Side-chain changes in a nanobody designed against a cyanobacterial toxin

The target was a toxin from Cyanophyceae, possibly a single domain of it: MNQVFKRPLAETDLDEIWDYIAEDSPERAANFLRKLYTKMQILVASPNIGRKRDELAPGLRSFPYGNYVIFYVPTENGIDVVRVLQGSRDVEQVFQSTEDKAETE

The starting nanobody, numbered sequentially along its chain, was: QWQLVESGGGLVQAGGSLRLSCTASGFTFSTVSSGWYRQTAGNEREWVAFIRRTGHATYADSVKGRFTISRDNAKNTVYLQMNSLKPEDTAVYYCAAIFIHWDVEFHWGQGTPVTVSS

The predicted pose of the binder on its target:
């Protein structure tokens, strides 16, 4: 099986997506996450289909799904999912201190 | 492997209270989202309450203010405190653990029947 790794903040993002949708319907939340994971497997097979986002972080790519965007870095055998954020978020603010040598201030 | 064991169901009069327990073995509740569903005759299972890995709880509208979900990590147990019970709360109650890290998987207990008499 090709590998999808998720960083801790990405796992937190997925919990928040679950929480948001599941408050209305846990079944809709389950269905949405299953489809999201299917997209992640597509990215494992074709990691370059996401938009390059090197302006946010080295090697970062993004791929939209629904109202969310999957932010990931291709790896040798798959992808490393960095964040999964609502498309309306100010992504530059989200990434501004994580990809520098953190604490650059 | 994974097991969920519910207890605490039974017969209770309207206005009464019950506390359901669900103890896990084979995994730790603090690593997953978990909750309670219920099923009445002739209907699909419906969501009742969920508690996240972080400890945040959410409830179906029909039980808000009456039911409280909680988790005791030391006992690896999730509880549903059901107060002010009504006849329409009569159902089989199922504990669920939801794994979302590779795929979305629901793991179910065997169910514990709750009957609320008028």
């Amino acid at each position: 099986m090709n590998q999808v790794f998720k960083r801790p903040l990405a796992e937190t993002d997925l919990d928040e997506i679950w929480d948001y949708i599941a408050e209305d319907s846990p079944e809709r939340a389950a269905n949405f996450l299953r489809k999201l994971y299917t997209k992640m497997q597509i990215l494992v097979a074709s990691p370059n289909i996401g938009r390059k986002r090197d302006e946010l972080a080295p090697g970062l790519r993004s791929f939209p799904y629904g109202n969310y965007v999957i932010f990931y870095v291709p790896t040798e055998n798959g992808i490393d999912v960095v964040r999964v954020l609502q498309g309306s978020r100010d992504v530059e603010q989200v990434f501004q201190s994580t990809e520098d040598k953190a604490e650059t201030e | 492997q994974w097991q969920l064991v519910e207890s605490g169901g039974g017969l209770v009069q309207a206005g009464g209270s019950l506390r359901l327990s669900c103890t896990a073995s084979g995994f730790t509740f603090s690593t997953v989202s978990s909750g309670w569903y219920r099923q009445t005759a002739g209907n699909e299972r419906e969501w009742v309450a969920f508690i996240r890995r972080t400890g945040h709880a959410t409830y179906a509208d029909s039980v808000k203010g009456r039911f409280t979900i909680s988790r005791d990590n030391a006992k690896n147990t999730v509880y549903l405190q059901m107060n002010s019970l009504k006849p329409e709360d009569t159902a089989v109650y199922y504990c669920a653990a939801i794994f979302i890290h590779w795929d979305v998987e629901f793991h179910w207990g065997q169910g514990t029947p709750v009957t609320v008499s008028s």

All structures and changes in binding described here were computed, and none was measured.

Trial 1 put alanine in place of Phe50 in the binder's CDR2, and predicted affinity stood level with that of the running best, the starting design. The phenyl ring had rested on target Trp18 and Pro26, whereas alanine held no steady contact. That packing was apparently dispensable, but the mutation was not kept.

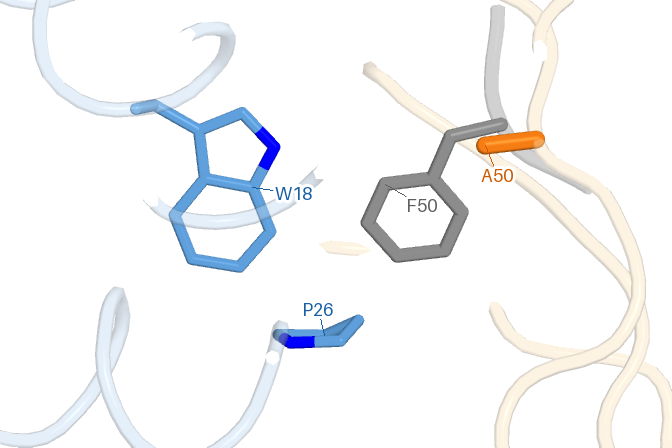
Alanine in place of Phe50 beside target Trp18 and Pro26, with the old side chain gray, the new one orange and the target's residues blue. Throughout, dashed lines are the polar contacts of just the one model drawn; the text follows the consensus of the predictions, so the two can differ.

Trial 2 put tyrosine in place of Arg52 in CDR2, and the short version was likely worse binding. Arginine had lain against target Asp19, forming a salt bridge with it and a hydrogen bond to its backbone. The variant could not be placed reliably on the target, so a poor fit for the bulky, neutral ring was only an inference.

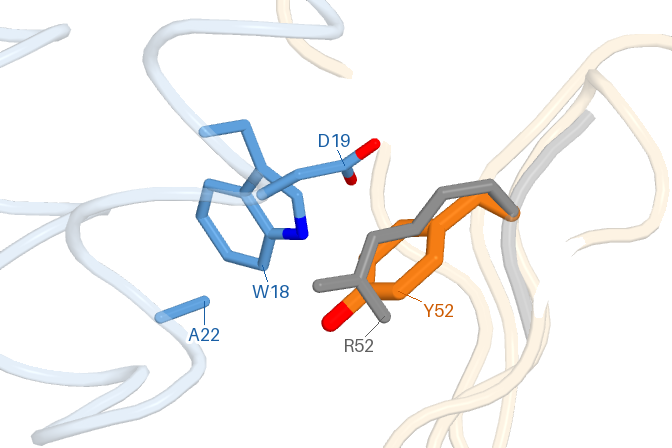
Tyrosine in place of Arg52, overlaid on the earlier design's pose, near target Trp18, Asp19 and Ala22.

In trial 3, the verdict on phenylalanine in place of Val104 in CDR3 was reduced predicted binding. Valine had nestled among target Ala30, Leu33, Arg34 and Tyr37, with its backbone hydrogen-bonded to Arg34. No dependable model of the new complex emerged, but this helical surface plausibly suited a compact side chain better than a ring.

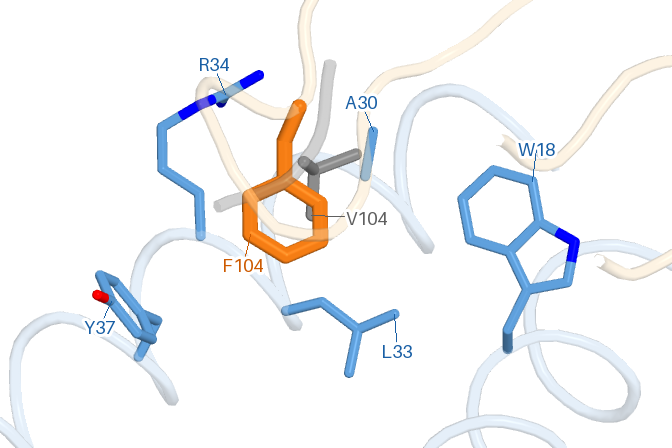
Phenylalanine in place of Val104, with target Trp18, Ala30, Leu33, Arg34 and Tyr37.

Trial 4, threonine in place of Asp103 in CDR3, was predicted to match the running best. Aspartate had only grazed target Arg34 and Tyr37, and threonine grazed Tyr37 alone. The charge seemed to matter little at so peripheral a position, and aspartate stayed.

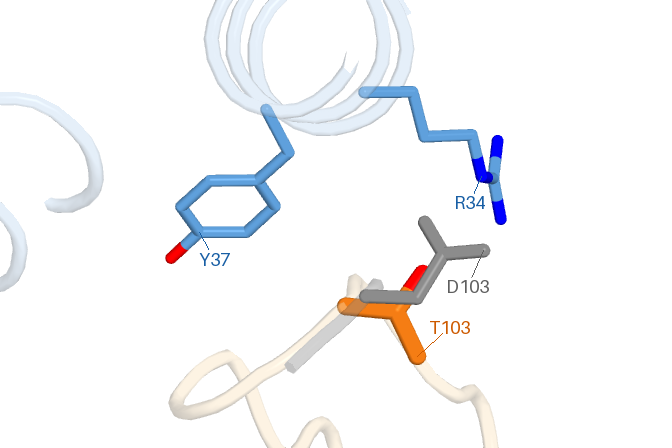
Threonine in place of Asp103, near target Arg34 and Tyr37.

With isoleucine in place of Ser33 in CDR1, the trial 5 variant's modelled affinity stayed about level with the running best. Isoleucine packed against target Trp18, which serine had hardly reached. However, binder Phe50 lost its packing on Trp18, as did binder Arg53 on target Asp15. Gain and loss may have cancelled, and serine stayed.

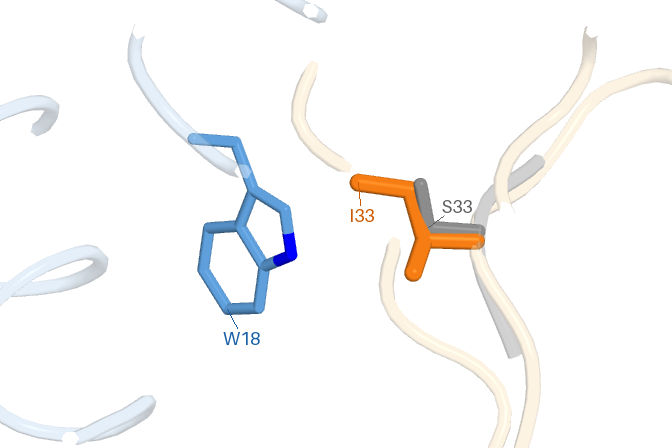
Isoleucine in place of Ser33, beside target Trp18.

Trial 6 put valine in place of both Ile98 and His101 in CDR3, making the nanobody a poorer predicted binder than the running best. Ile98 had leaned on target Trp18, and the backbone of His101 had hydrogen-bonded to target Lys6. The variant's position on the target was uncertain, and the loss could not be assigned to either mutation.

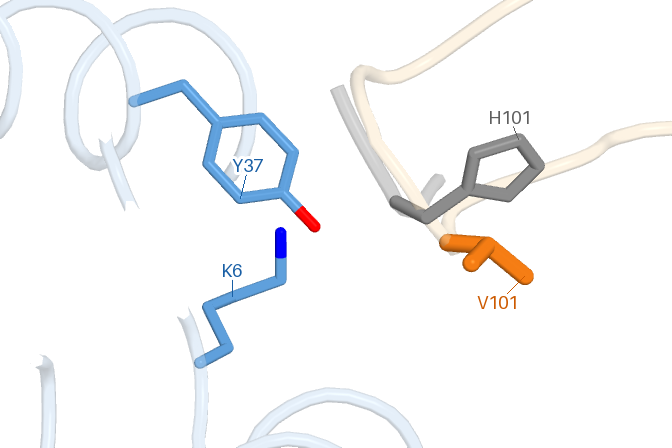
Valine in place of His101, near target Lys6 and Tyr37.

After trial 7 put lysine in place of Arg53 in CDR2, computed affinity stood level with that of the running best. Lysine preserved the salt bridge to target Asp15 while giving up arginine's packing against it, suggesting that the positive charge was the useful part. Arginine was retained.

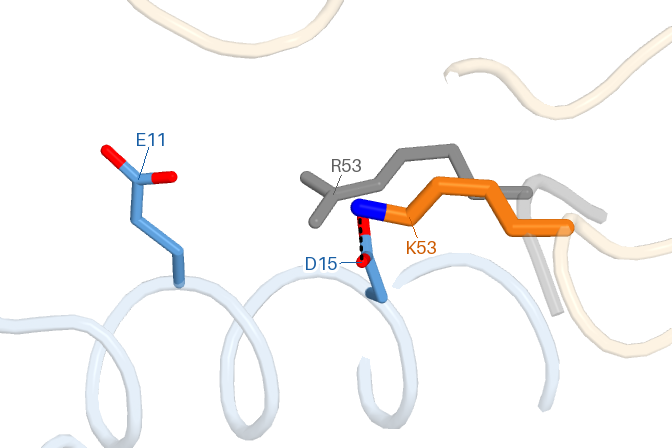
Lysine in place of Arg53, near target Glu11 and Asp15.

Trial 8 combined alanine in place of His101 with phenylalanine in place of Val104, and the prediction, in short, was worse binding. The original residues had made backbone hydrogen bonds to target Lys6 and Arg34, respectively, but the variant had no trustworthy bound structure for comparison. Phenylalanine had already been unfavorable alone, so alanine was not necessarily at fault.

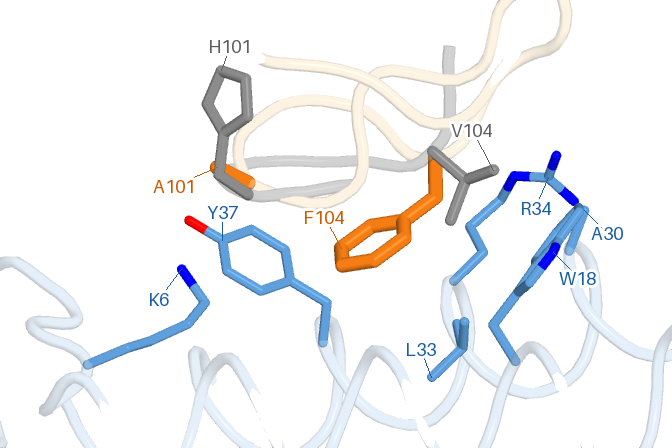
Alanine in place of His101 and phenylalanine in place of Val104, with target Lys6, Trp18, Ala30, Leu33, Arg34 and Tyr37.

In trial 9, the verdict on aspartate in place of Trp102 in CDR3 was improved predicted binding. Tryptophan had merely brushed target Val4, Lys6 and Tyr37, and aspartate still brushed the latter two. Exchanging a large, little-used hydrophobic ring for a negative charge near a lysine may have helped, although no salt bridge appeared. This variant became the running best.

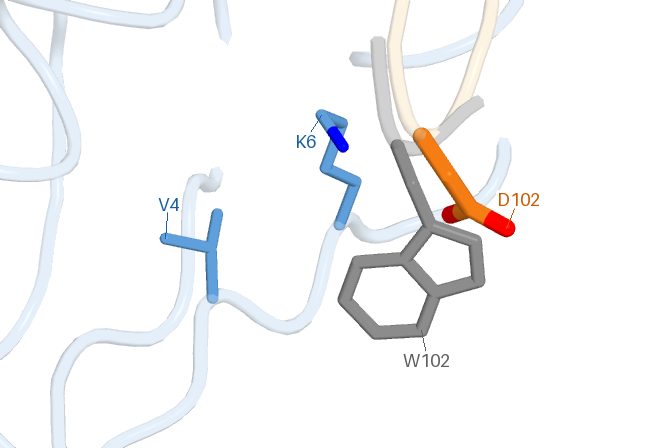
Aspartate in place of Trp102, near target Val4 and Lys6.

Trial 10, asparagine in place of Ser33, was predicted to match the new running best. A glancing contact with target Trp18 gave way to an equally faint one with target Asp15. Neither small polar residue engaged the target much in this setting, and serine remained.

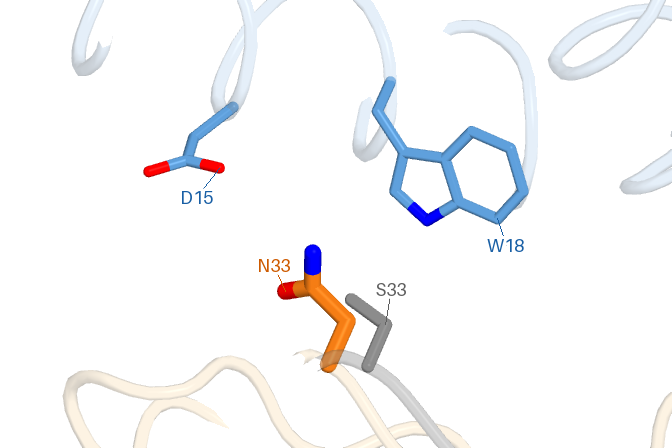
Asparagine in place of Ser33, near target Asp15 and Trp18.

With lysine in place of His101, the trial 11 variant's affinity was expected to stay level with the running best. Histidine by now packed against target Glu11 and hydrogen-bonded to target Asp15, besides its backbone bond to target Lys6. Lysine made only backbone hydrogen bonds, to target Lys6 and Tyr37, so the histidine side chain seemed replaceable. The mutation was not adopted.

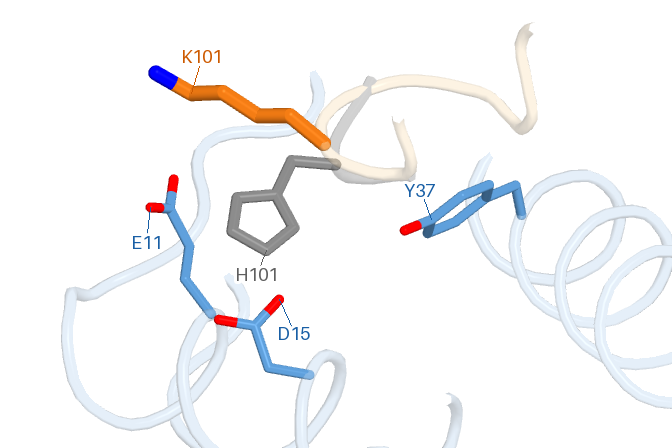
Lysine in place of His101, near target Glu11, Asp15 and Tyr37.

Trial 12 paired methionine in place of Asp103 with phenylalanine in place of Val104, giving a poorer predicted binder than the running best. Methionine packed against target Tyr37, which aspartate had only skimmed, and phenylalanine added target Trp18 to valine's partners. Yet the backbone hydrogen bond to target Arg34 disappeared, and binder Ile100 came off target Leu33. The ring may have wedged the loop out of position, a cost that extra contact need not repay.

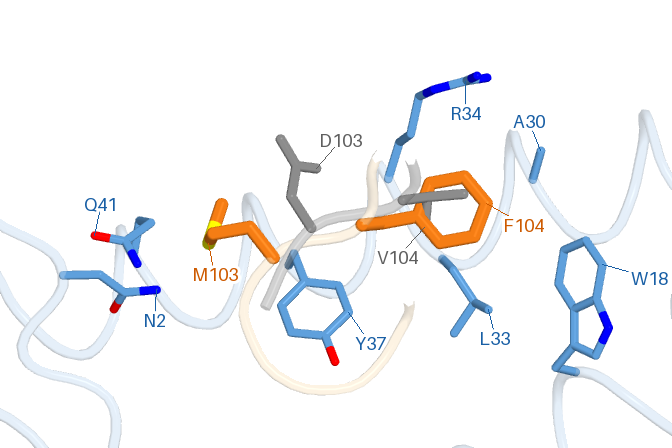
Methionine in place of Asp103 and phenylalanine in place of Val104, with target residues including Trp18, Leu33, Arg34 and Tyr37.

After trial 13 put tyrosine in place of Val104, predicted affinity stood far below that of the running best. Valine had fitted against the target helix from Ala30 to Tyr37, whereas this variant found no convincing placement. As with phenylalanine, bulk was the likely problem, perhaps compounded by a hydroxyl group, which is costly to bury without a partner.

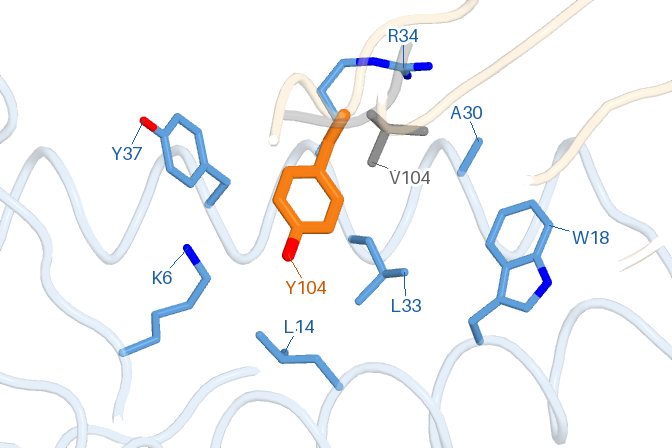
Tyrosine in place of Val104, with target residues including Trp18, Ala30, Leu33, Arg34 and Tyr37.

Trial 14 put serine in place of Arg52 and valine in place of Ile98, and the short version was better predicted binding. Serine gave up the salt bridge to target Asp19 and scarcely touched that residue, while valine maintained the packing on target Trp18. Elsewhere, binder His56 gained packing on target Glu23, and binder Phe50 lost it on Trp18. These contacts did not clearly explain the gain, and neither mutation was tested alone. Both were carried forward.

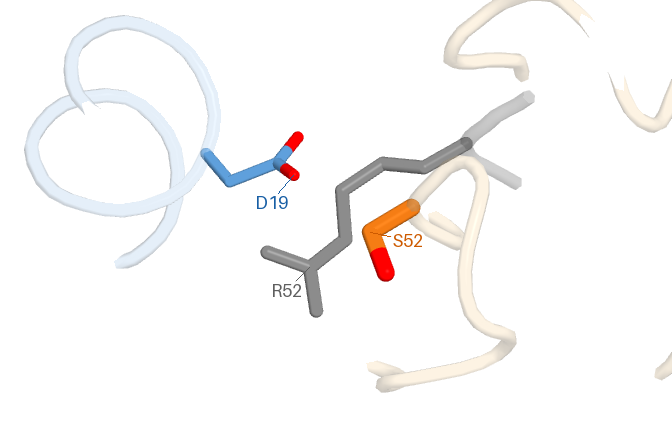
Serine in place of Arg52, beside target Asp19.

In trial 15, the verdict on leucine in place of Phe106 in CDR3 was reduced computed binding. The ring had lain against target Ala30, but leucine made no lasting contact. Hydrophobic character alone seemed insufficient here without the reach and flat face of phenylalanine.

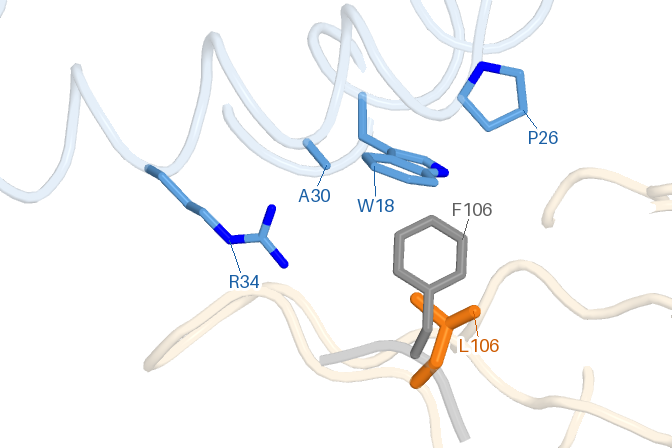
Leucine in place of Phe106, near target Trp18, Pro26, Ala30 and Arg34.

Trial 16, histidine in place of Phe50, matched the running best in predicted binding. Histidine kept the contact with target Pro26 and added target Ala22, while binder Thr58 gained a hydrogen bond to the backbone of target Glu23. As with alanine earlier, the position appeared tolerant, and phenylalanine stayed.

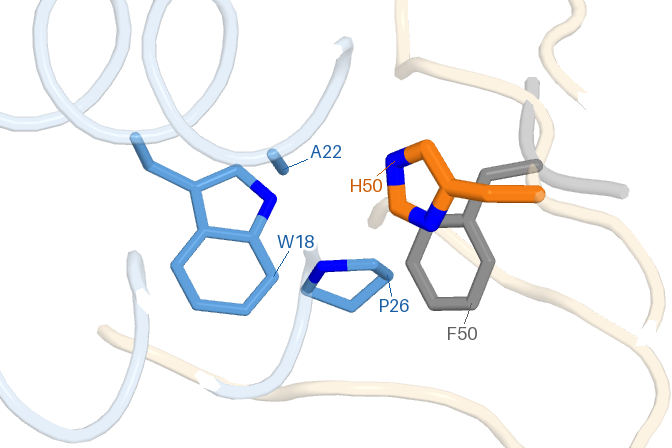
Histidine in place of Phe50, near target Trp18, Ala22 and Pro26.

With tyrosine in place of His56 in CDR2, the trial 17 variant's modelled affinity stayed about level with the running best. Either ring rested against target Glu23, so the two seemed to do the same job. Binder Phe50 regained its packing on target Trp18 without evident benefit, and histidine was retained.

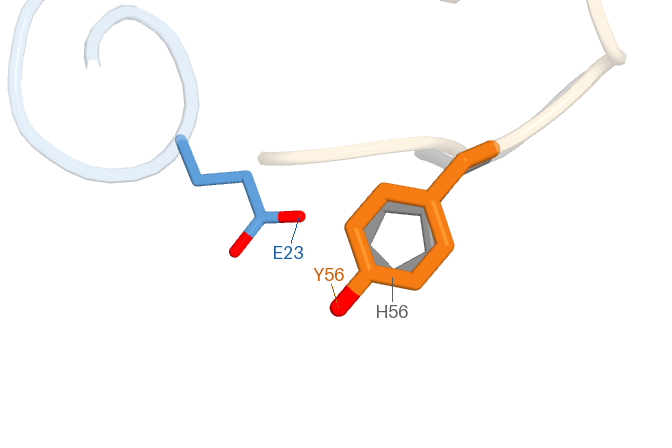
Tyrosine in place of His56, beside target Glu23.

Trial 18 again put asparagine in place of Ser33, and it made the nanobody a better predicted binder than the running best. In this background, serine had packed on target Trp18 and hydrogen-bonded to both it and target Asp19, whereas asparagine kept only the packing. The binder's framework Trp47 gained contact with target Asp24 and Ser25, and binder Phe50 returned to Trp18. Meanwhile, binder Arg53 lost a salt bridge to Asp19, and binder His56 lost its packing on target Glu23. Since the same mutation had been neutral in trial 10, its benefit probably depended on the intervening changes at binder positions 52 and 98. It was carried forward.

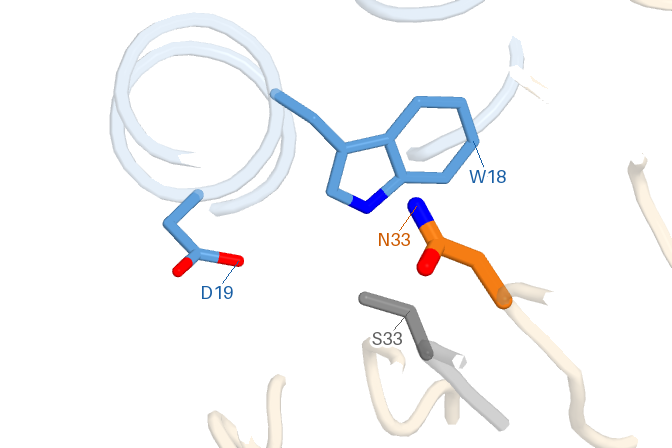
Asparagine in place of Ser33, near target Trp18 and Asp19.

After trial 19 put asparagine in place of Arg53, predicted affinity stood below that of the running best. A neutral hydrogen bond replaced the salt bridge and packing with target Asp15, and binder Thr54 and Ile100 also stopped packing there. Binder His101 lost contact with target Leu14, though it gained a backbone hydrogen bond to target Lys6. Together with the earlier tolerance of lysine, this pointed to a need for positive charge, and arginine stayed.

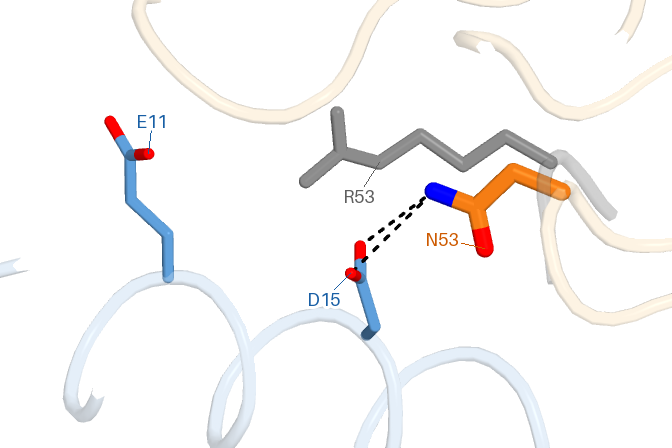
Asparagine in place of Arg53, near target Glu11 and Asp15.

The best design overall was that of trial 18, predicted to bind far better than the start, with moderate confidence in its modelled interface. It carried asparagine in place of Ser33, serine in place of Arg52, valine in place of Ile98 and aspartate in place of Trp102.

Its sequence was: QWQLVESGGGLVQAGGSLRLSCTASGFTFSTVNSGWYRQTAGNEREWVAFISRTGHATYADSVKGRFTISRDNAKNTVYLQMNSLKPEDTAVYYCAAVFIHDDVEFHWGQGTPVTVSS

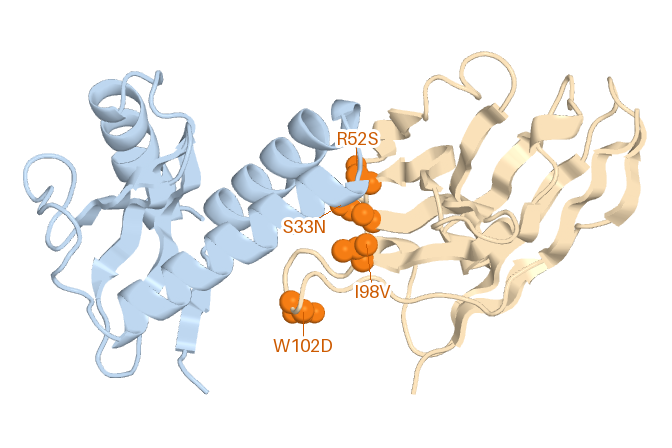
The whole final complex, with the target pale blue, the binder pale orange and the side chains that differ from the start as orange spheres.

The predictions favored a binder that covered target Trp18, here with Asn33, Phe50, Val98 and Ile100, and fitted closely against the neighboring target helix. That fit called for compact valine at binder position 104, against target Ala30, Leu33, Arg34 and Tyr37, and for phenylalanine at 106, over target Pro26, Glu27 and Ala30. Along the acidic edge, they favored a positive side chain at binder position 53 facing target Asp15, while the small polar Ser52 and Thr54 of the binder hydrogen-bonded to target Asp19. Ser52 and Val98 were supported only as a pair, and Asn33 only in their company.

At the rim, the predictions preferred aspartate to tryptophan at binder position 102, and tolerated the single mutations tried at 50, 56, 101 and 103. The binder changes they argued against were an aromatic ring at 104, tyrosine at 52, leucine at 106 and loss of the positive charge at 53.